# A helical minibinder against ribosomal protein bS16

The starting design is a 94-residue minibinder that lays its third and fourth helices against bS16, a protein of the small ribosomal subunit, here from Gammaproteobacteria.

Target sequence: MVRIRLSRYGRKKLSSYRIVVISSKKPRNGKYIEKIGFFNPSINTNNIKNKLYINIDRIYFWKKKGASLSKRIPNLIKMYERSI

Starting design: PSAAERFISAVDSFAKARFSDGEYTKESLSEFVSFLKRAIRKVKSELSRNEILLLYLYIMIKFEDENGGDDFPSELMSHLYDVFFAALDEVLAE

Computed backbone of the complex, before any changes:
């Protein structure tokens, strides 16, 4: 079974995140099938494209293949849509 | 301190005080979002639209991480995001 979720990383005051596709068949930390987005609030730049990105087409692709979405993903999509 | 740092600090202080007992209700979560709205209004003249969006997203993600992530009660989380987006849209329309 495949899941789309946020993967938190870094030890900074502001954590960084990847949106990843993972298999629950072999749940190992840090191992993912595909990275489809990121949220890096701590990046010191004025360009929002360097801070938040979601590949919407890949989310729909995996969703159609029966991937489960963590409950945080739909809200993250809503935020991304407001930023573009 | 920057506008972003002042906002994050104020929110952290409020959350620590309001949720010190670890209990959450729809009412207390609505109070949290009302505070977020007031706090961002104090600094929003110093922030772009996208900076406001990123700060709000960061606060919500951080709140979820600190309060059980996926184990946080679904009904309360749904309520929180409903009031959160309503407040965000209000702030962005100003």
């Amino acid at each position: 079974m495949v899941r789309i979720r946020l993967s938190r990383y870094g030890r900074k005051k502001l954590s960084s995140y990847r949106i990843v596709v993972i298999s629950s068949k072999k749940p190992r930390n840090g191992k993912y099938i595909e990275k489809i987005g990121f949220f890096n609030p701590s990046i010191n730049t004025n360009n929002i494209k360097n801070k938040l990105y979601i590949n919407i087409d890949r989310i729909y692709f995996w969703k159609k293949k029966g991937a489960s979405l963590s409950k945080r993903i739909p809200n993250l999509i809503k935020m991304y849509e407001r930023s573009i | 301190p920057s506008a972003a740092e002042r906002f994050i600090s104020a929110v952290d202080s409020f959350a620590k005080a309001r949720f010190s007992d670890g209990e959450y209700t729809k009412e207390s979560l609505s109070e949290f979002v009302s505070f977020l709205k007031r706090a961002i209004r104090k600094v929003k003249s110093e922030l772009s639209r996208n900076e406001i969006l990123l700060l709000y997203l960061y606060i919500m993600i951080k709140f979820e991480d600190e309060n059980g992530g996926d184990d946080f009660p679904s009904e309360l989380m749904s309520h929180l995001y409903d009031v959160f987006f309503a407040a965000l849209d209000e702030v962005l329309a100003e």

Helix 3 sets L54, L57 and Y58 around the target's F39, and farther along, E64 and D65 pair with target R72. Helix 4 covers target M79 with F84, F85 and L88, while its D89 pairs with target R82. All structures and binding effects described here are computed, not measured. Each mutant is built on and compared with the reference, the best design up to that point.

## The polar rim and the outer surface

For E64D+S74T, predicted affinity falls relative to the starting design. The binder's E64 lies against target R72 and forms a salt bridge with it, whereas S74 only grazes target K71. A shorter aspartate might struggle to reach the arginine, but the mutant cannot be placed reliably on the target, and neither replacement can be blamed alone.

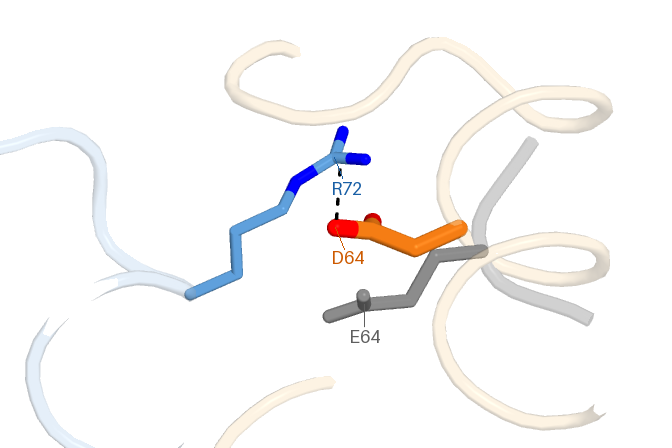
E64D beside target R72, with the old side chain in gray, the new one in orange and the target in blue. Throughout, dashed lines are the polar contacts of just the one model drawn; the text goes by what most predictions agree on, which may be fewer bonds.

With Y81L present, the binder's hold is expected to loosen. Both side chains reach from helix 4 to target N75, but binder F85 loses that residue and L53 loses target R82, despite added contacts at binder L54 and Y58. The broad tyrosine ring may seat helix 4 better.

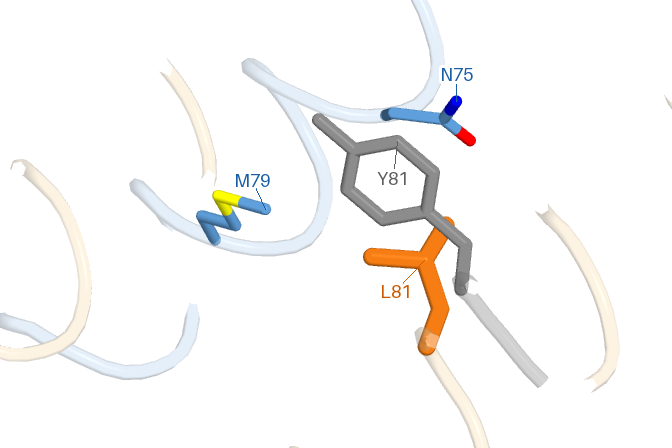
Y81L with target N75 and M79.

N50Q, on helix 3, amounts to a neutral change in predicted binding. Either amide rests on target I48, so the extra methylene seems to be accommodated, although binder F85 slips off target N75. The reference keeps asparagine.

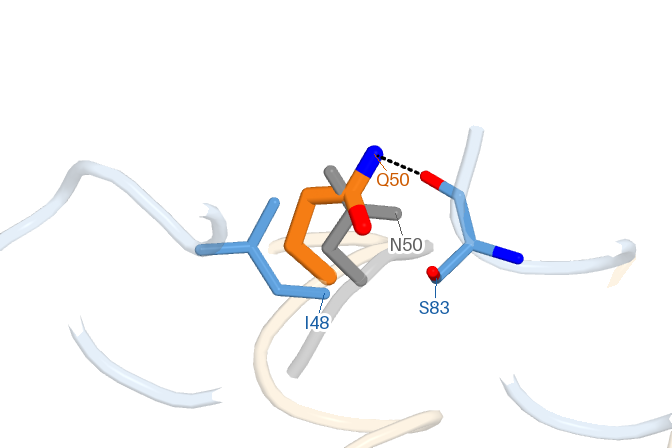
N50Q with target I48 and S83.

What R18N does to modelled binding is essentially nothing. Neither side chain at this helix 1 position makes a lasting contact with the target, which probably explains why the charge matters so little. The arginine stays.

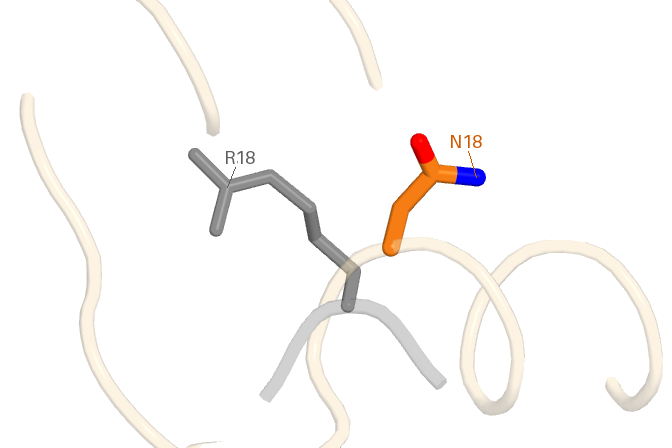
R18N, with no target residue near enough to draw.

## The hydrophobic centre and its borders

For L57A+S78N, the computed verdict is a gain, and this mutant becomes the reference. On helix 3, L57 touches target F39, L52, L76 and M79; alanine keeps only F39 and M79. Binder L54 and Y58 also come away from target F39, while position 78 on helix 4 has no stable partner before or after. The contacts do not explain the gain. Leucine may crowd the centre, but the two replacements cannot be separated here.

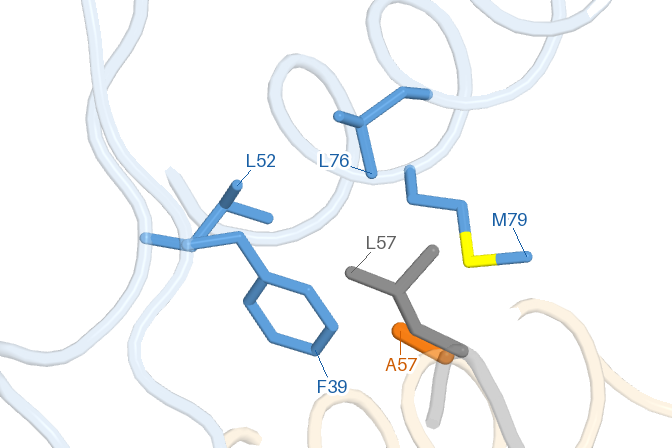
L57A among target F39, L52, L76 and M79.

Built into this reference, L54R+F85W weakens predicted binding. The binder's L54 lies against target I48 and K51, and arginine leaves both for the target's N50, hydrogen bonding to its backbone. Tryptophan at 85 retains target M79 and R82 but gives up N75 and K78. A salt bridge from binder D70 to target R3 also goes. Either replacement could be costly, since each surrenders packing.

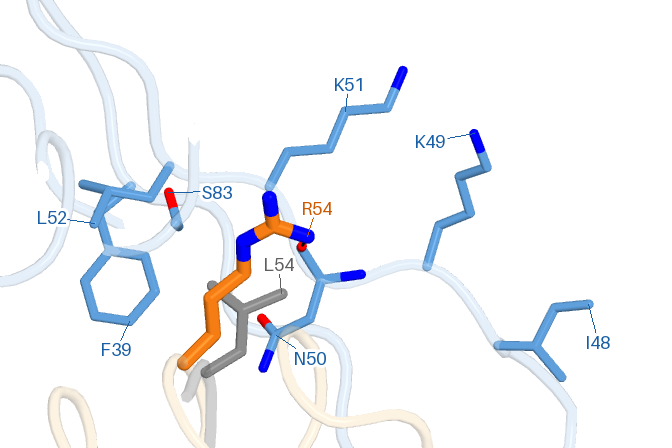
L54R with target residues including F39, I48, N50 and K51.

With I61L, computed affinity rises, and the leucine is carried forward. Both isomers contact target Y17 and F39 and make a backbone hydrogen bond to target R72, although leucine no longer leans on that arginine. Binder L54 and Y58 regain target F39. Moving the branch away from the backbone plausibly lets helix 3 settle better, and leucine is also the better helix former.

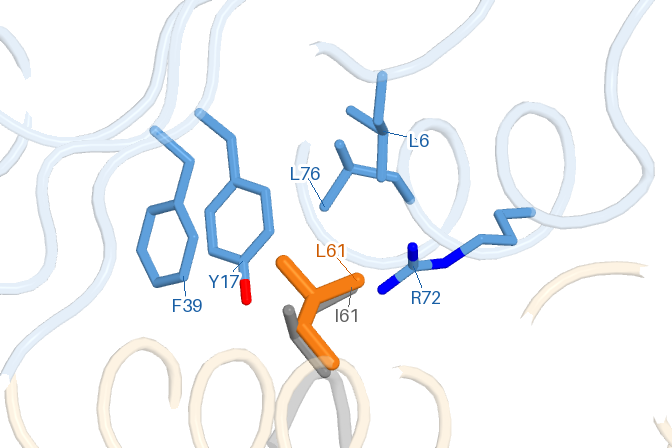
I61L among target L6, Y17, F39, R72 and L76.

Once Y58G is in place, the modelled hold tightens, giving a new reference. Tyrosine covers target L14, F39 and P41, whereas glycine scarcely brushes L14 and F39. However, I8 on binder helix 1 now reaches target K13 and L14, and binder L61 reaches target L6. Glycine usually costs a helix some stability, so the likely benefit is room for neighbouring side chains to approach.

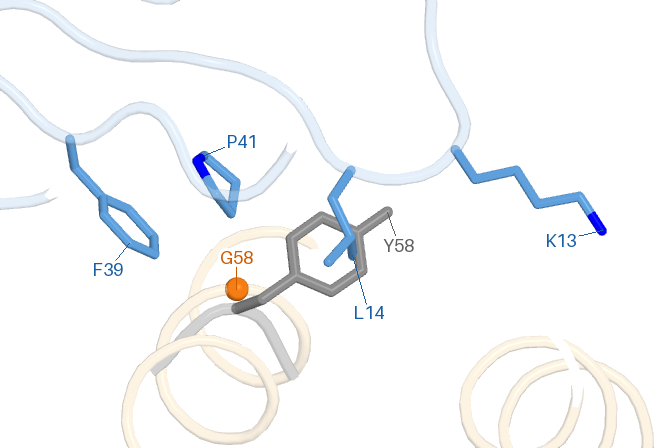
Y58G with target K13, L14, F39 and P41.

F84W comes out as a predicted setback. Either ring on helix 4 meets target M79, but with tryptophan, binder M60 loses that methionine, L61 loses target L6, and D70 loses a hydrogen bond to target S70. Other contacts form, suggesting that the larger indole shifts the fit without improving it.

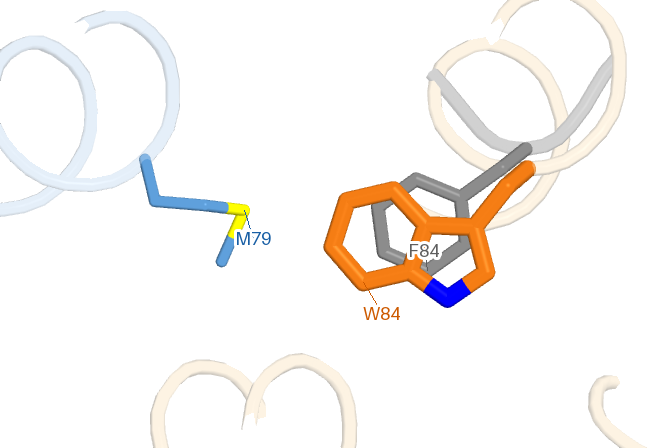
F84W against target M79.

The effect of K62S is to reduce predicted binding. The lysine on helix 3 lies along target L14, while serine only skims target L14, S15 and Y17. Lysine's methylenes probably serve as a hydrophobic surface here, and a new salt bridge from binder D12 to target K13 does not make up the difference.

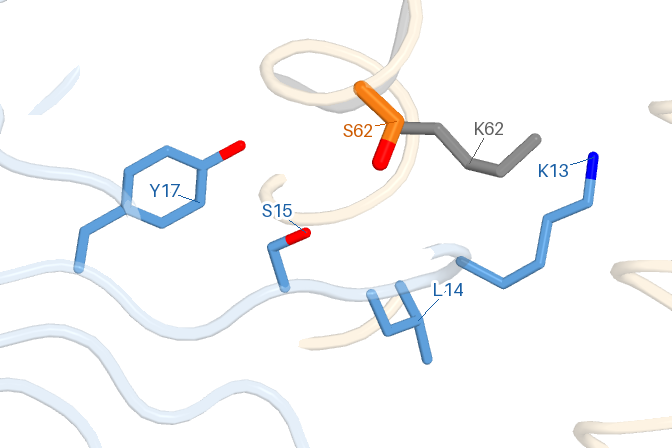
K62S beside target K13, L14, S15 and Y17.

## The early turns of helix 3 and the target's C-terminal helix

The computed verdict on R49E is a gain, and the glutamate joins the reference. Arginine hydrogen bonds to the backbone of target R82, bringing like charges close together; glutamate forms a salt bridge with that residue instead. Next door, binder N50 gains packing against target S83 and a hydrogen bond to its backbone. Matching the charge appears to anchor this end of helix 3.

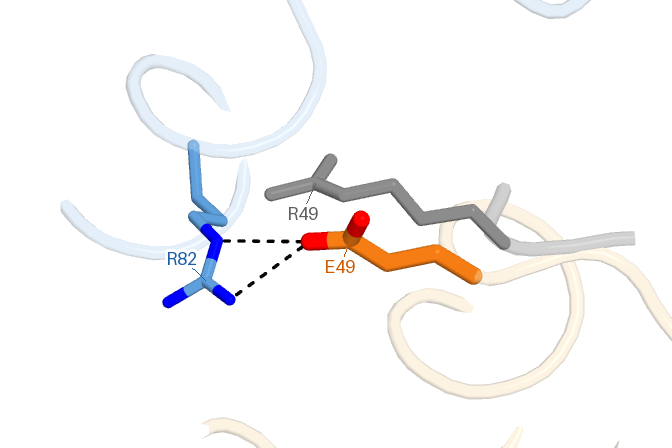
R49E beside target R82.

Introducing A57V loosens modelled binding. Valine touches target F39 and M79 just as alanine does, but binder N50 loses its hydrogen bond to target S83, and F84 leaves target M79. The branched side chain may act as a wedge, consistent with the earlier suspicion that leucine is too large here.

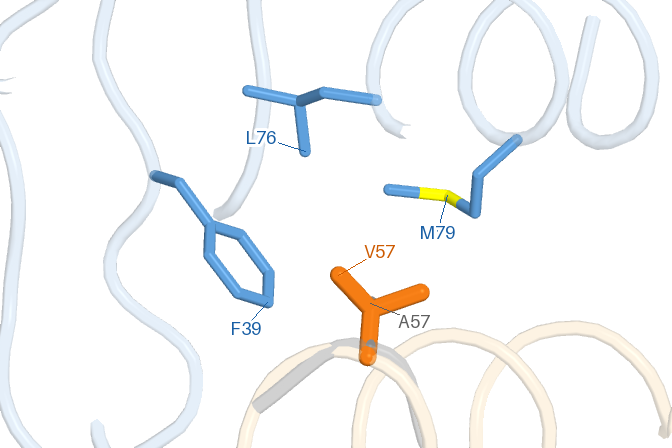
A57V among target F39, L76 and M79.

For Y56L, predicted affinity drops. The tyrosine only brushes target M79, and leucine makes no persistent contact, so little direct packing is at stake. The hydrogen bond from binder N50 to target S83 disappears again, hinting that the ring helps position helix 3 indirectly.

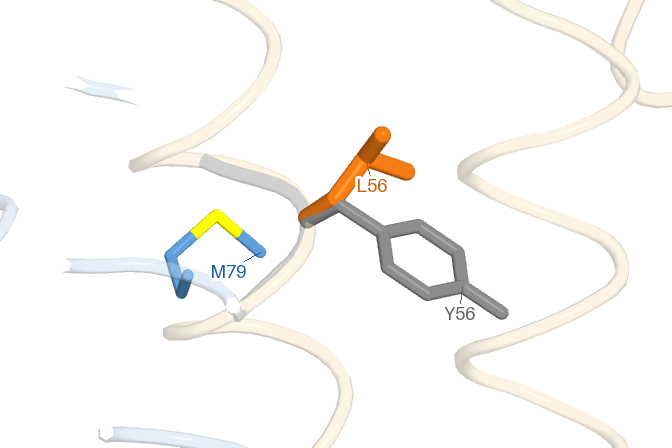
Y56L near target M79.

With E49Q present, the grip is expected to slacken. Glutamine has nearly the shape of glutamate but no charge, and it finds no regular partner in place of the salt bridge to target R82. Binder N50 also lets go of target S83. Together with the arginine comparison, this points to the negative charge as the useful feature at 49.

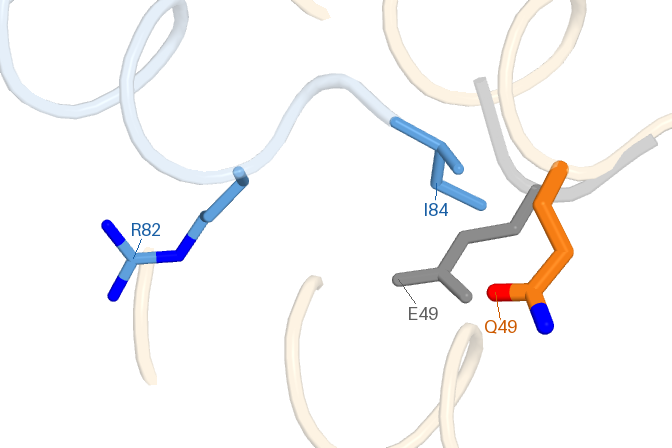
E49Q with target R82 and I84.

L53M+L54E is a setback for computed binding. Methionine preserves the contacts of L53 with target M79, R82 and S83. Glutamate at 54 keeps target F39 and K51 but loses I48 and L52. A carboxylate on this nonpolar patch is the likelier culprit, and would fit the result with arginine, although neither charged residue is tested alone.

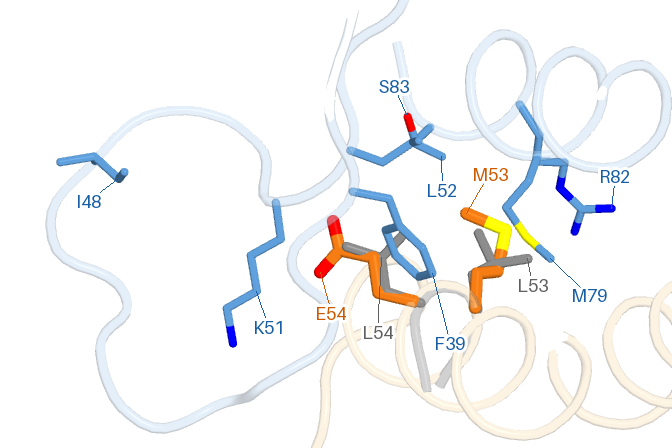
L53M+L54E with target F39, I48, K51, L52, M79, R82 and S83.

What N50H does to predicted binding is reduce it sharply. Histidine still touches target I48, but loses the asparagine's packing and hydrogen bond at target S83. On helix 4, the salt bridge from D82 to target K78 also breaks. The rigid ring may fit poorly where an amide is comfortable; glutamine is tolerated, though in an earlier reference without the S83 bond.

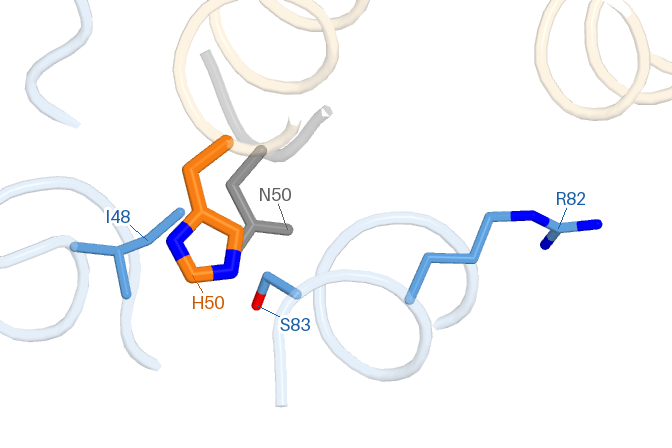
N50H with target I48, R82 and S83.

## The surface around target L14 and Y17

For I8Y, the modelled verdict is neutral, and isoleucine stays. Tyrosine keeps target L14 and adds K13 and I43, and binder A4 and E5 also reach that I43, while L54 loses target I48. Extra contact at the edge may simply be offset by poorer packing along helix 3.

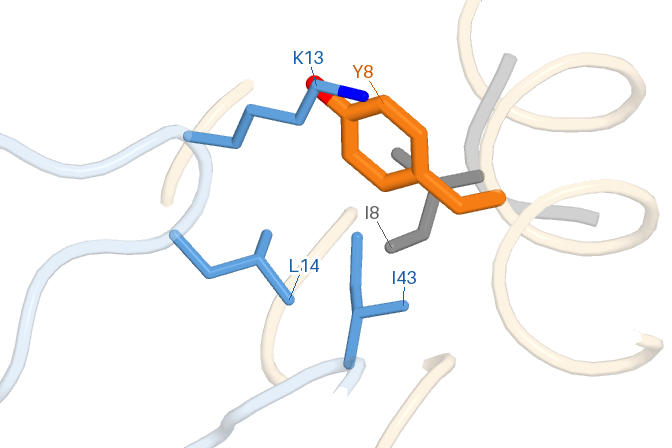
I8Y with target K13, L14 and I43.

Put into the reference, the reversion L61I greatly weakens predicted binding. Isoleucine keeps target Y17 and F39 and leans on R72, but loses target L6 and the backbone hydrogen bond to R72. Binder I8 and K62 both leave target L14, and L54 leaves target F39. Branching near the backbone seems to disturb the whole neighbourhood, perhaps more so now that position 58 is glycine.

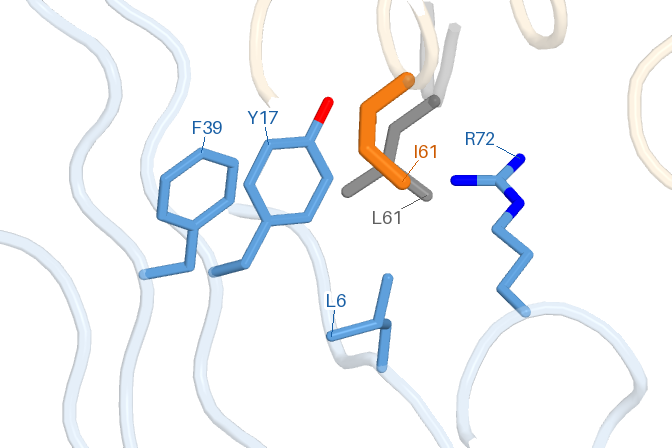
L61I among target L6, Y17, F39 and R72.

## The interface as a whole

The best design carries R49E+L57A+Y58G+I61L+S78N. It is predicted to bind far better than the start, with a confidently modelled interface in which binder N78 now hydrogen bonds to target N75.

Final design: PSAAERFISAVDSFAKARFSDGEYTKESLSEFVSFLKRAIRKVKSELSENEILLLYAGIMLKFEDENGGDDFPSELMNHLYDVFFAALDEVLAE

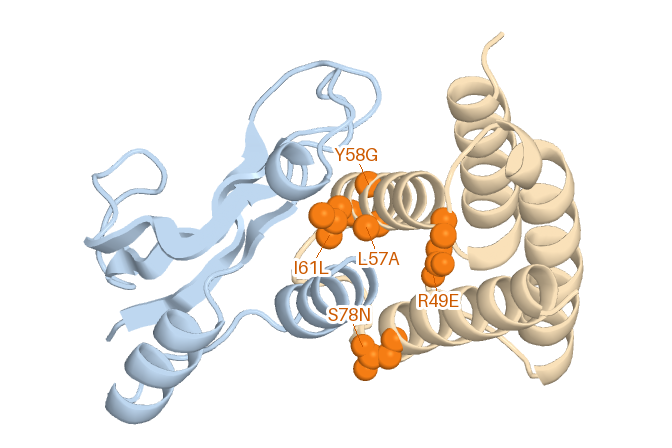
The final complex, with the target in pale blue, the binder in pale orange and side chains that differ from the start as orange spheres.

The predictions favor a helix 3 that fits closely over target F39 and M79, with leucines at binder positions 54 and 61 and very small residues between them, alanine at 57 and glycine at 58. At its start, they favor a negative charge at 49 for target R82 and asparagine at 50 for the backbone of target S83. Tyrosine at 56 and the long lysine at 62 both fare better than the smaller residues tried.

On helix 4, the preferred models keep Y81, F84 and F85 around target M79. Acidic binder residues meet the basic rim, with E64 and D65 at target R72, D82 at target K78 and D89 at target R82, although none of these is tested alone. The predictions argue most strongly against histidine at 50 and isoleucine at 61. They also discourage added bulk at 57, 58 or 84, leucine at 81 and, less certainly, a charge at 54.